# Fitting a nanobody to the helical face of FliT

The flagellar protein FliT from Simiduia presented a mixed chemical problem. Its largely helical binding site interleaved aromatic and aliphatic side chains with charges of both signs, so a nanobody had to cover greasy surface without stranding the polar groups beside it. All structures and outcomes here came from a structure prediction model, and real binding may differ.

Target sequence, possibly a single domain: MSLVPHSQLRLVRIRKALEGALAAQEWDRLRQLDVDLMAALDQASDDPNRHPETLLSELAVIVDLYKDLVLSNELHRQTGGI

Starting nanobody: QVQLQESGGGLVQAGGSLRLSCAASGRTEGLFAMAWFRQTPGKEREFVAAIMWPSGITLYADSVKGRLTISRGNAKNTVSLQMNVLKPDDTAVYYCAANIIDGNKPTTYWGQGTQVTVSS

Computed backbone of the complex, before any changes:
Amino acid sequence: MSLVPHSQLRLVRIRKALEGALAAQEWDRLRQLDVDLMAALDQASDDPNRHPETLLSELAVIVDLYKDLVLSNELHRQTGGI
Amino acid sequence: QVQLQESGGGLVQAGGSLRLSCAASGRTEGLFAMAWFRQTPGKEREFVAAIMWPSGITLYADSVKGRLTISRGNAKNTVSLQMNVLKPDDTAVYYCAANIIDGNKPTTYWGQGTQVTVSS
Repeated sequence: MSLVPHSQLRLVRIRKALEGALAAQEWDRLRQLDVDLMAALDQASDDPNRHPETLLSELAVIVDLYKDLVLSNELHRQTGGI
Repeated sequence: QVQLQESGGGLVQAGGSLRLSCAASGRTEGLFAMAWFRQTPGKEREFVAAIMWPSGITLYADSVKGRLTISRGNAKNTVSLQMNVLKPDDTAVYYCAANIIDGNKPTTYWGQGTQVTVSS
């Protein structure tokens, strides 16, 4: 039984950073984290020691974060500043 | 300022397919996401699908999962929506949207919309 590889640990750190940046509305940081996420996903997907189940779990969390962002922007626009 | 131009709408029979396209032009630095929404008369605009621009991660509404596919197009700052196994309930005006993060604020720009009509 092997530990989660470094490539997937990087992905976890980026996911946690995304959560923090969203909560703090750090928009420039969000954009940089999305660039970093692209590289981390490629690295994790190519890692021969990858743990597929935990990789898919992290992707699911990231997808949910982005859905909240997209829906929040739409709702905020529709309901903002009456 | 960002301008969005949709294309590919039209009339199609149930079970058929359409491919929508949208191109973003203008000040597109900081493009963060492109998305499709749809609206029928008398209802609120409904999220359909989005793609995060640098990462390429895709998001879908549950109602369209498995039938509609969002992807980046071949041209710069272009998104496509492949629509398969279309149902009459998919009839709507489809709007392209772009989220731009430039400096301190996210901004959403909208296209004019393209009509998709699915006949039974």

Residues are numbered sequentially along each chain, without an antibody numbering scheme. Every replacement was made in the binder, and each round built on the current lead, initially the starting design.

## Round 1: E29M + M52W

In this model, E29M + M52W appeared to leave the binder worse at binding the target. Binder E29 in CDR1 had made no steady contact, while M52 in CDR2 had rested against target Y66. The variant had no reliable pose. A rigid indole may have fitted poorly where flexible methionine had sat, but neither replacement was tested alone.

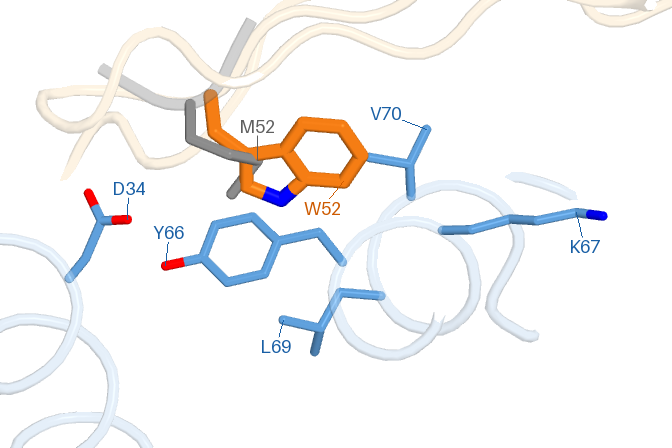
M52W near target D34, Y66 and V70, with the old side chain in gray, the new one in orange and target residues in blue. Each close-up shows one of several predicted models, with close polar atoms joined by dashes; the text counts only contacts that most of the models share.

## Round 2: I101K

Given I101K, the variant was expected to fall far short of the current lead in binding. Binder I101 in CDR3 had packed against target W27 and hydrogen-bonded to R31 through its backbone. The model could not place the variant with confidence. Lysine plausibly gave up branched hydrophobic packing while bringing a positive charge near that arginine.

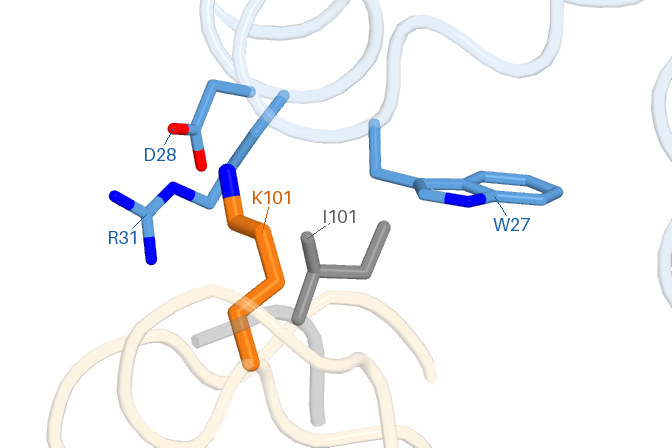
I101K laid onto the earlier design's pose, beside target W27, D28 and R31.

## Round 3: I101A

I101A was predicted to be unfavorable for binding, and again no dependable pose emerged. Alanine added no charge and could still offer a backbone hydrogen bond, so the loss suggested that the binder needed nonpolar bulk against target W27.

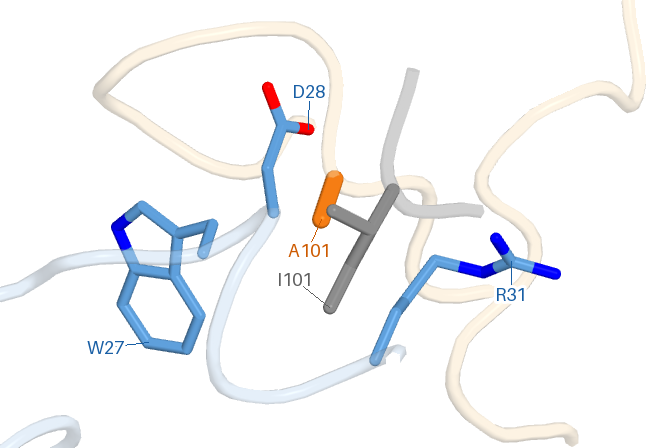
I101A beside target W27, D28 and R31.

## Round 4: S55W + L59R + T108S

In silico, S55W + L59R + T108S lowered affinity. In CDR2, binder S55 had hydrogen-bonded to target D34 and touched M38, while binder L59 had lain against target V63, Y66 and K67. T108 in CDR3 had only grazed target N73. The variant's placement was uncertain. Losing the serine hydroxyl or setting arginine beside a lysine could each have contributed.

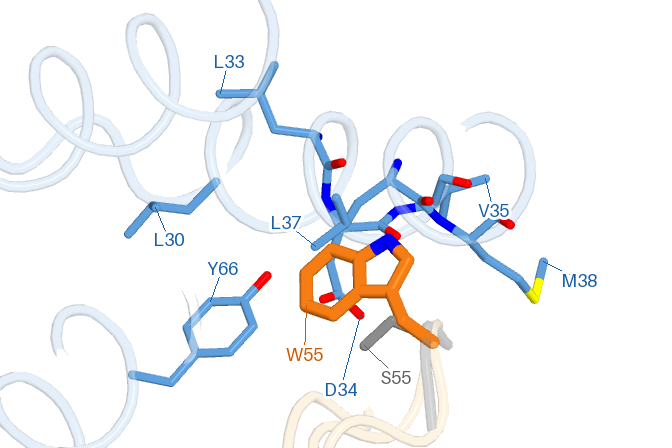
S55W laid onto the earlier design's pose, near target D34, L37, M38 and Y66.

## Round 5: F32R + S55R + I57A

Set against the current lead, the F32R + S55R + I57A variant was far inferior in predicted binding. Binder F32 in CDR1 had nestled among target L30, R31, D34 and L69, and I57 in CDR2 had covered target L37, L41 and Y66. No convincing pose remained. Removing two hydrophobic side chains along with the serine that bonded to target D34 probably stripped away too much, though their shares were unknown.

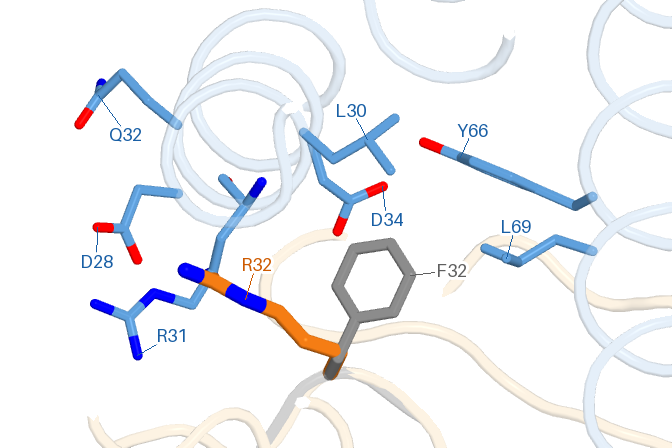
F32R laid onto the earlier design's pose, among target L30, R31, D34 and L69.

## Round 6: T108D

In this model, T108D appeared to leave the binder far better at binding the target. Aspartate, like threonine, only brushed target N73, so its own contacts did not explain the gain. Elsewhere, binder P54 reached target M38, binder D62 formed a salt bridge with target K67, and binder N104 hydrogen-bonded to the backbone of target W27. The effect may have been indirect, through a better-seated binder. This variant became the current lead.

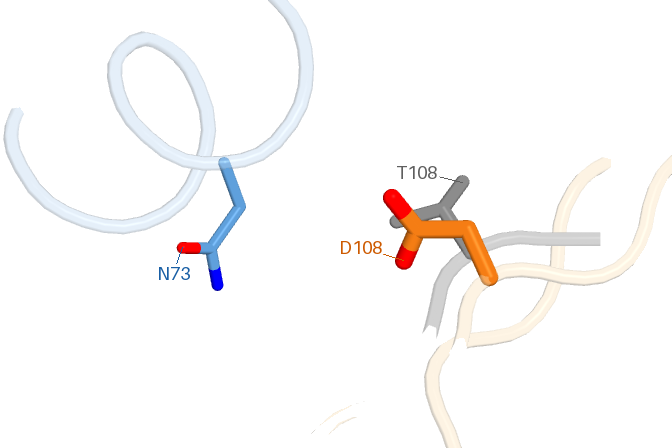
T108D beside target N73.

## Round 7: G30F + W53R

Given G30F + W53R, the variant was expected to fall short of the current lead in binding. Binder G30 in CDR1 had made a backbone hydrogen bond to target R31, whereas phenylalanine merely packed against it. W53 in CDR2 had skimmed target D34, and arginine found no steady partner despite the opposite charge. Binder N104 also lost contacts with target W27 and D28, suggesting a disturbance that reached CDR3.

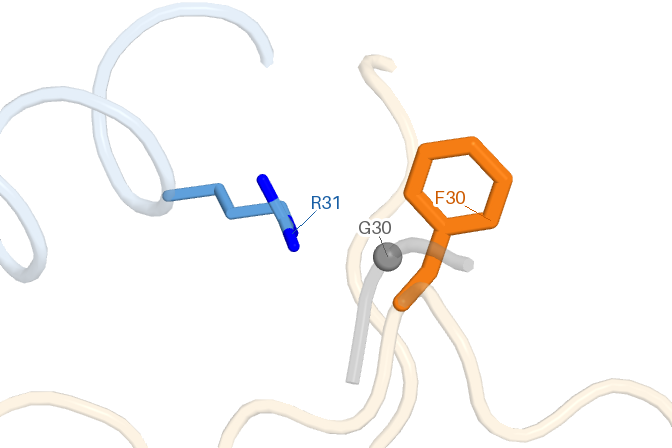
G30F beside target R31.

## Round 8: L31D + L59W + P106V

L31D + L59W + P106V was computed to be unfavorable for binding. Binder position 31 in CDR1 lost its backbone hydrogen bond to target R31. Binder W59 covered the same target residues as leucine had (V63, Y66, K67 and V70), and V106 in CDR3 kept proline's contact with target W27. However, binder Y60 and D62 lost their polar links to target K67, perhaps displaced by the larger ring, and binder S55 left target M38.

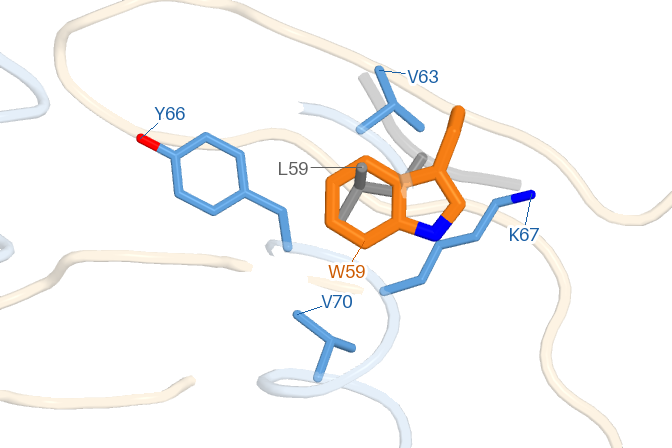
L59W against target V63, Y66, K67 and V70.

## Round 9: I101T

In silico, I101T sharply lowered affinity. In the current lead, binder I101 had packed against target W27, D28 and R31, but threonine scarcely reached R31. Binder N104 lost its hold on target W27, and binder P54 left target M38. Threonine is branched like isoleucine, yet smaller and polar, which implied that branching alone was insufficient here.

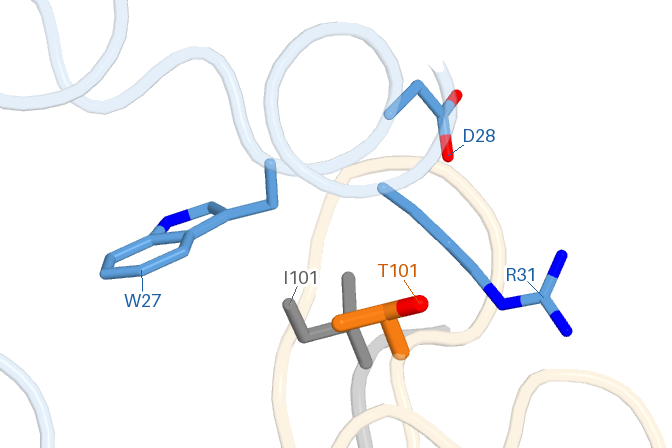
I101T beside target W27, D28 and R31.

## Round 10: N104Y

Compared with the current lead, the N104Y variant showed far inferior modelled binding. Binder N104 in CDR3 had packed against target W27 and D28 and hydrogen-bonded to both backbones. Tyrosine retained only a glancing contact with W27, and binder P54 again left target M38. A compact amide seemed to suit these exposed backbone groups in a way that a long aromatic side chain could not.

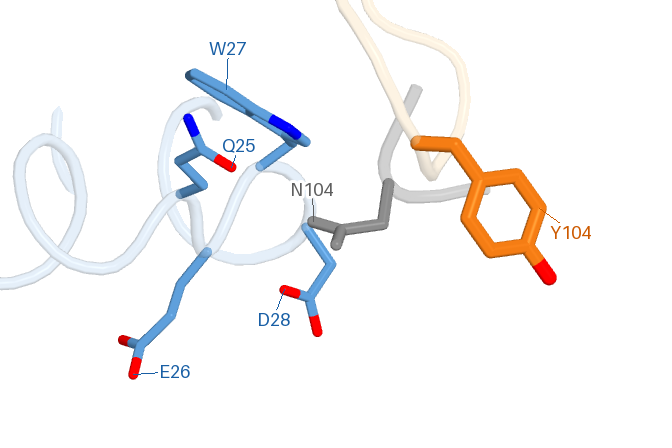
N104Y near target Q25, E26, W27 and D28.

## Round 11: P54G + P106R

In this model, P54G + P106R appeared to make the binder much better at binding the target. In CDR2, glycine traded proline's packing on target D34, V35 and M38 for a backbone hydrogen bond to D34, plausibly using the amide hydrogen that proline lacks. Neighboring S55 gained a backbone-to-backbone bond with target D34 and packed on D34 and L37, while leaving M38.

In CDR3, R106 kept the contact with target W27, extended to L69 and N73, and hydrogen-bonded to N73. Binder G30 lost its bond to target R31. The credit could not be divided, and both replacements entered the current lead.

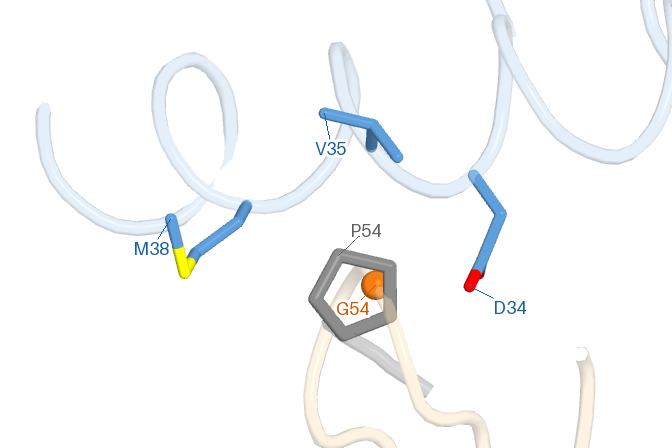
P54G beside target D34, V35 and M38.

## Round 12: N99I + I101V + G103N

Given N99I + I101V + G103N, all in CDR3, the variant was expected to surpass the current lead in binding. Binder N99 had hardly touched target N73, whereas isoleucine found a nonpolar partner in target V70. Binder V101 preserved the packing on target W27 and R31, and position 103 remained marginal beside target D28.

In CDR1, E29 and L31 gained backbone bonds to target R31, and F32 reached target W27. Binder R106 lost its packing on target L69 and its bond to N73. The added hydrophobic contact was a plausible but unisolated cause, and all three replacements were carried forward.

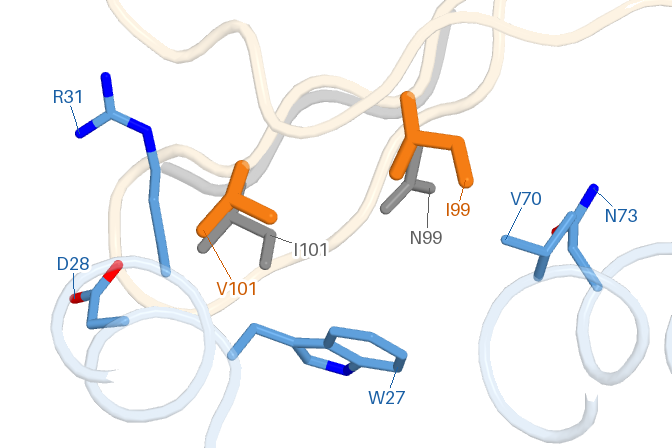
I101V and N99I near target W27, R31, V70 and N73.

## Round 13: L31E

L31E was predicted to be roughly neutral for binding. Glutamate kept the binder's backbone hydrogen bond to target R31 without forming a salt bridge, consistent with a position that worked mainly through its backbone. Binder R106 lost a bond to the backbone of target V70. The current lead retained leucine.

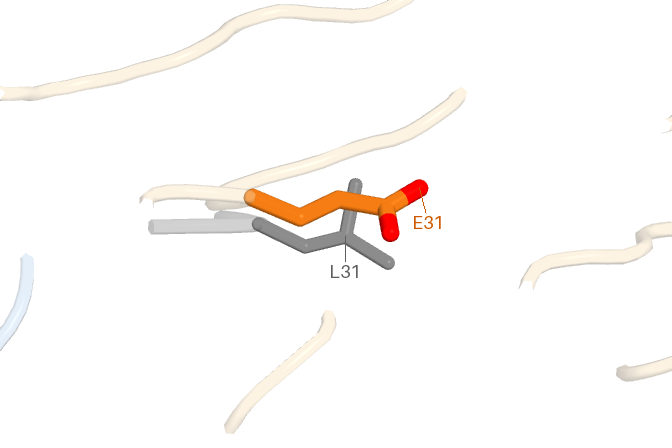
L31E, with no target residue close enough to be drawn.

## Round 14: F32W + G54F + R106I

In silico, F32W + G54F + R106I reduced affinity. Binder W32 kept target L30, R31 and L69 but lost W27 and D34. Binder F54 retained the backbone bond to target D34 and added packing on R31, D34 and V35, yet S55 lost its backbone-to-backbone bond and packing there. Binder I106 touched only target W27, giving up arginine's hydrogen bonds to S72 and the backbones of L69 and V70. A new salt bridge from binder D108 to target R77 apparently did not compensate.

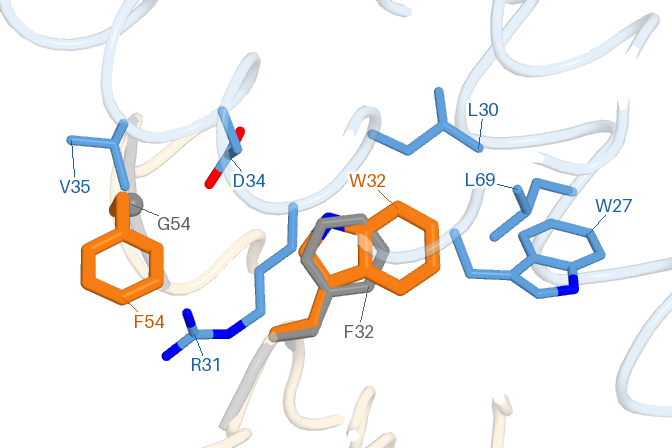
F32W and G54F near target W27, L30, R31, D34, V35 and L69.

## Round 15: G30R + S55G + R106N

Set against the current lead, the G30R + S55G + R106N variant was far inferior in computed binding. Binder R30 formed a salt bridge with target D28 but also sat close to the like-charged R31. Binder G55 kept just a backbone bond from serine's network with target D34. Binder N106 touched only target W27, presumably too short to reach arginine's polar partners. The lost hydrogen bonds and the repulsion could both have mattered.

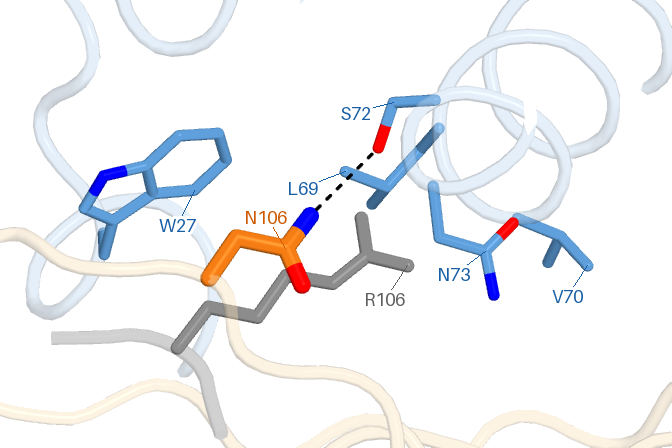
R106N near target W27, L69, V70, S72 and N73.

## Round 16: I57K + T58S

In this model, I57K + T58S appeared to leave the binder about as good at binding the target. Binder K57 kept target Y66 and exchanged L37 and L41 for M38, perhaps packing through its aliphatic stem. Position 58 lost only a faint contact with target V63. Contacts elsewhere shifted in both directions, including a backbone bond to target R31 gained by binder V101 and one lost by E29. The current lead stayed unchanged.

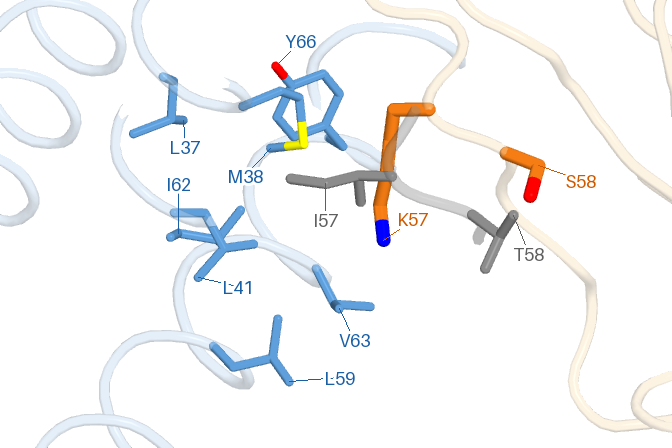
I57K and T58S near target L37, M38, L41, V63 and Y66.

## Round 17: G54P + S55N + N104Y

Given G54P + S55N + N104Y, the variant was expected to fall far below the current lead in binding. Restoring proline removed binder position 54's backbone bond to target D34. Binder N55 hydrogen-bonded to target D34 and Y66 but lacked serine's backbone bonds. Binder Y104 kept some contact with target D28 while losing asparagine's side-chain bonds to the W27 and D28 backbones. That replacement had already proved costly alone, so the effect of the CDR2 changes remained uncertain.

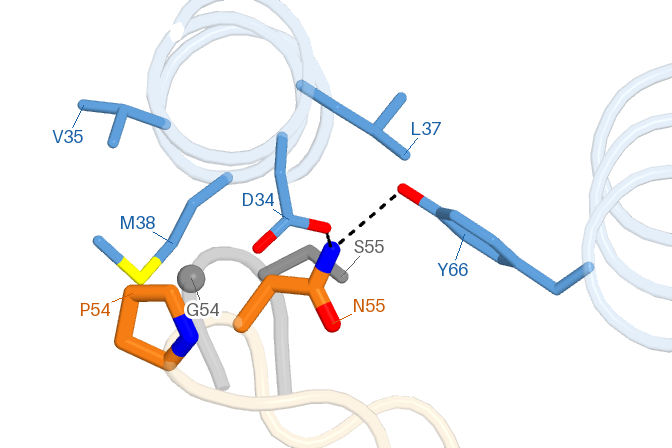
S55N and G54P near target D34, L37, M38 and Y66.

## The resulting design

The best design overall came from round 12 and carried P54G + N99I + I101V + G103N + P106R + T108D. It was predicted to bind far better than the starting nanobody, with a confidently modelled interface.

Final sequence: QVQLQESGGGLVQAGGSLRLSCAASGRTEGLFAMAWFRQTPGKEREFVAAIMWGSGITLYADSVKGRLTISRGNAKNTVSLQMNVLKPDDTAVYYCAAIIVDNNKRTDYWGQGTQVTVSS

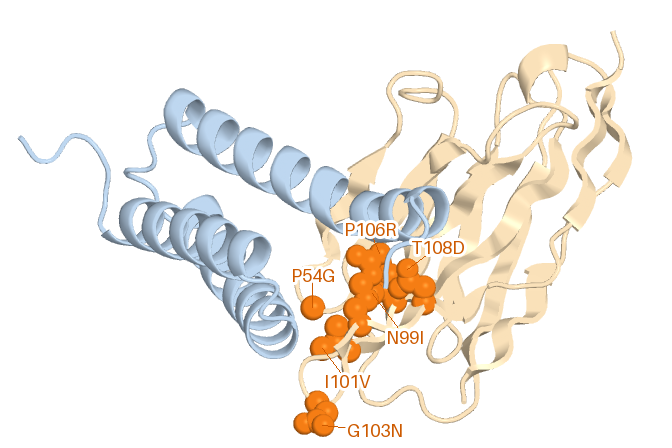
The whole final complex, with the target in pale blue, the binder in pale orange and side chains that differ from the start as orange spheres.

## What this target wants from a binder

The predictions favored nonpolar packing bordered by precise hydrogen bonds. The clearest evidence concerned two binder positions. Position 101 suited isoleucine or valine against target W27 and R31, while lysine, alanine and threonine each weakened predicted binding. Position 104 suited asparagine, rather than tyrosine, against the target W27 and D28 backbones. Aspartate at binder 108 was also favored alone, for unclear reasons, and hydrogen-bonded to target N73 in the final model.

Evidence from combined replacements favored binder G54 and S55 around target D34, a long hydrogen-bond donor such as R106 reaching target L69 to S72, and I99 against target V70. Binder F32 covered target W27, L30 and L69, while binder M52, I57 and L59 surrounded target Y66, and framework F37 and F47 met target L71. Binder positions 29 to 31 held target R31 through their backbones. Glutamate at binder 31 and lysine at 57, alongside T58S, were tolerated.

The predictions discouraged trading these contacts for bulk, since every variant that introduced a new aromatic side chain fared worse, although most carried other changes. They also suggested avoiding positive charge beside target R31 or K67, and giving up established hydrogen bonds for a new salt bridge.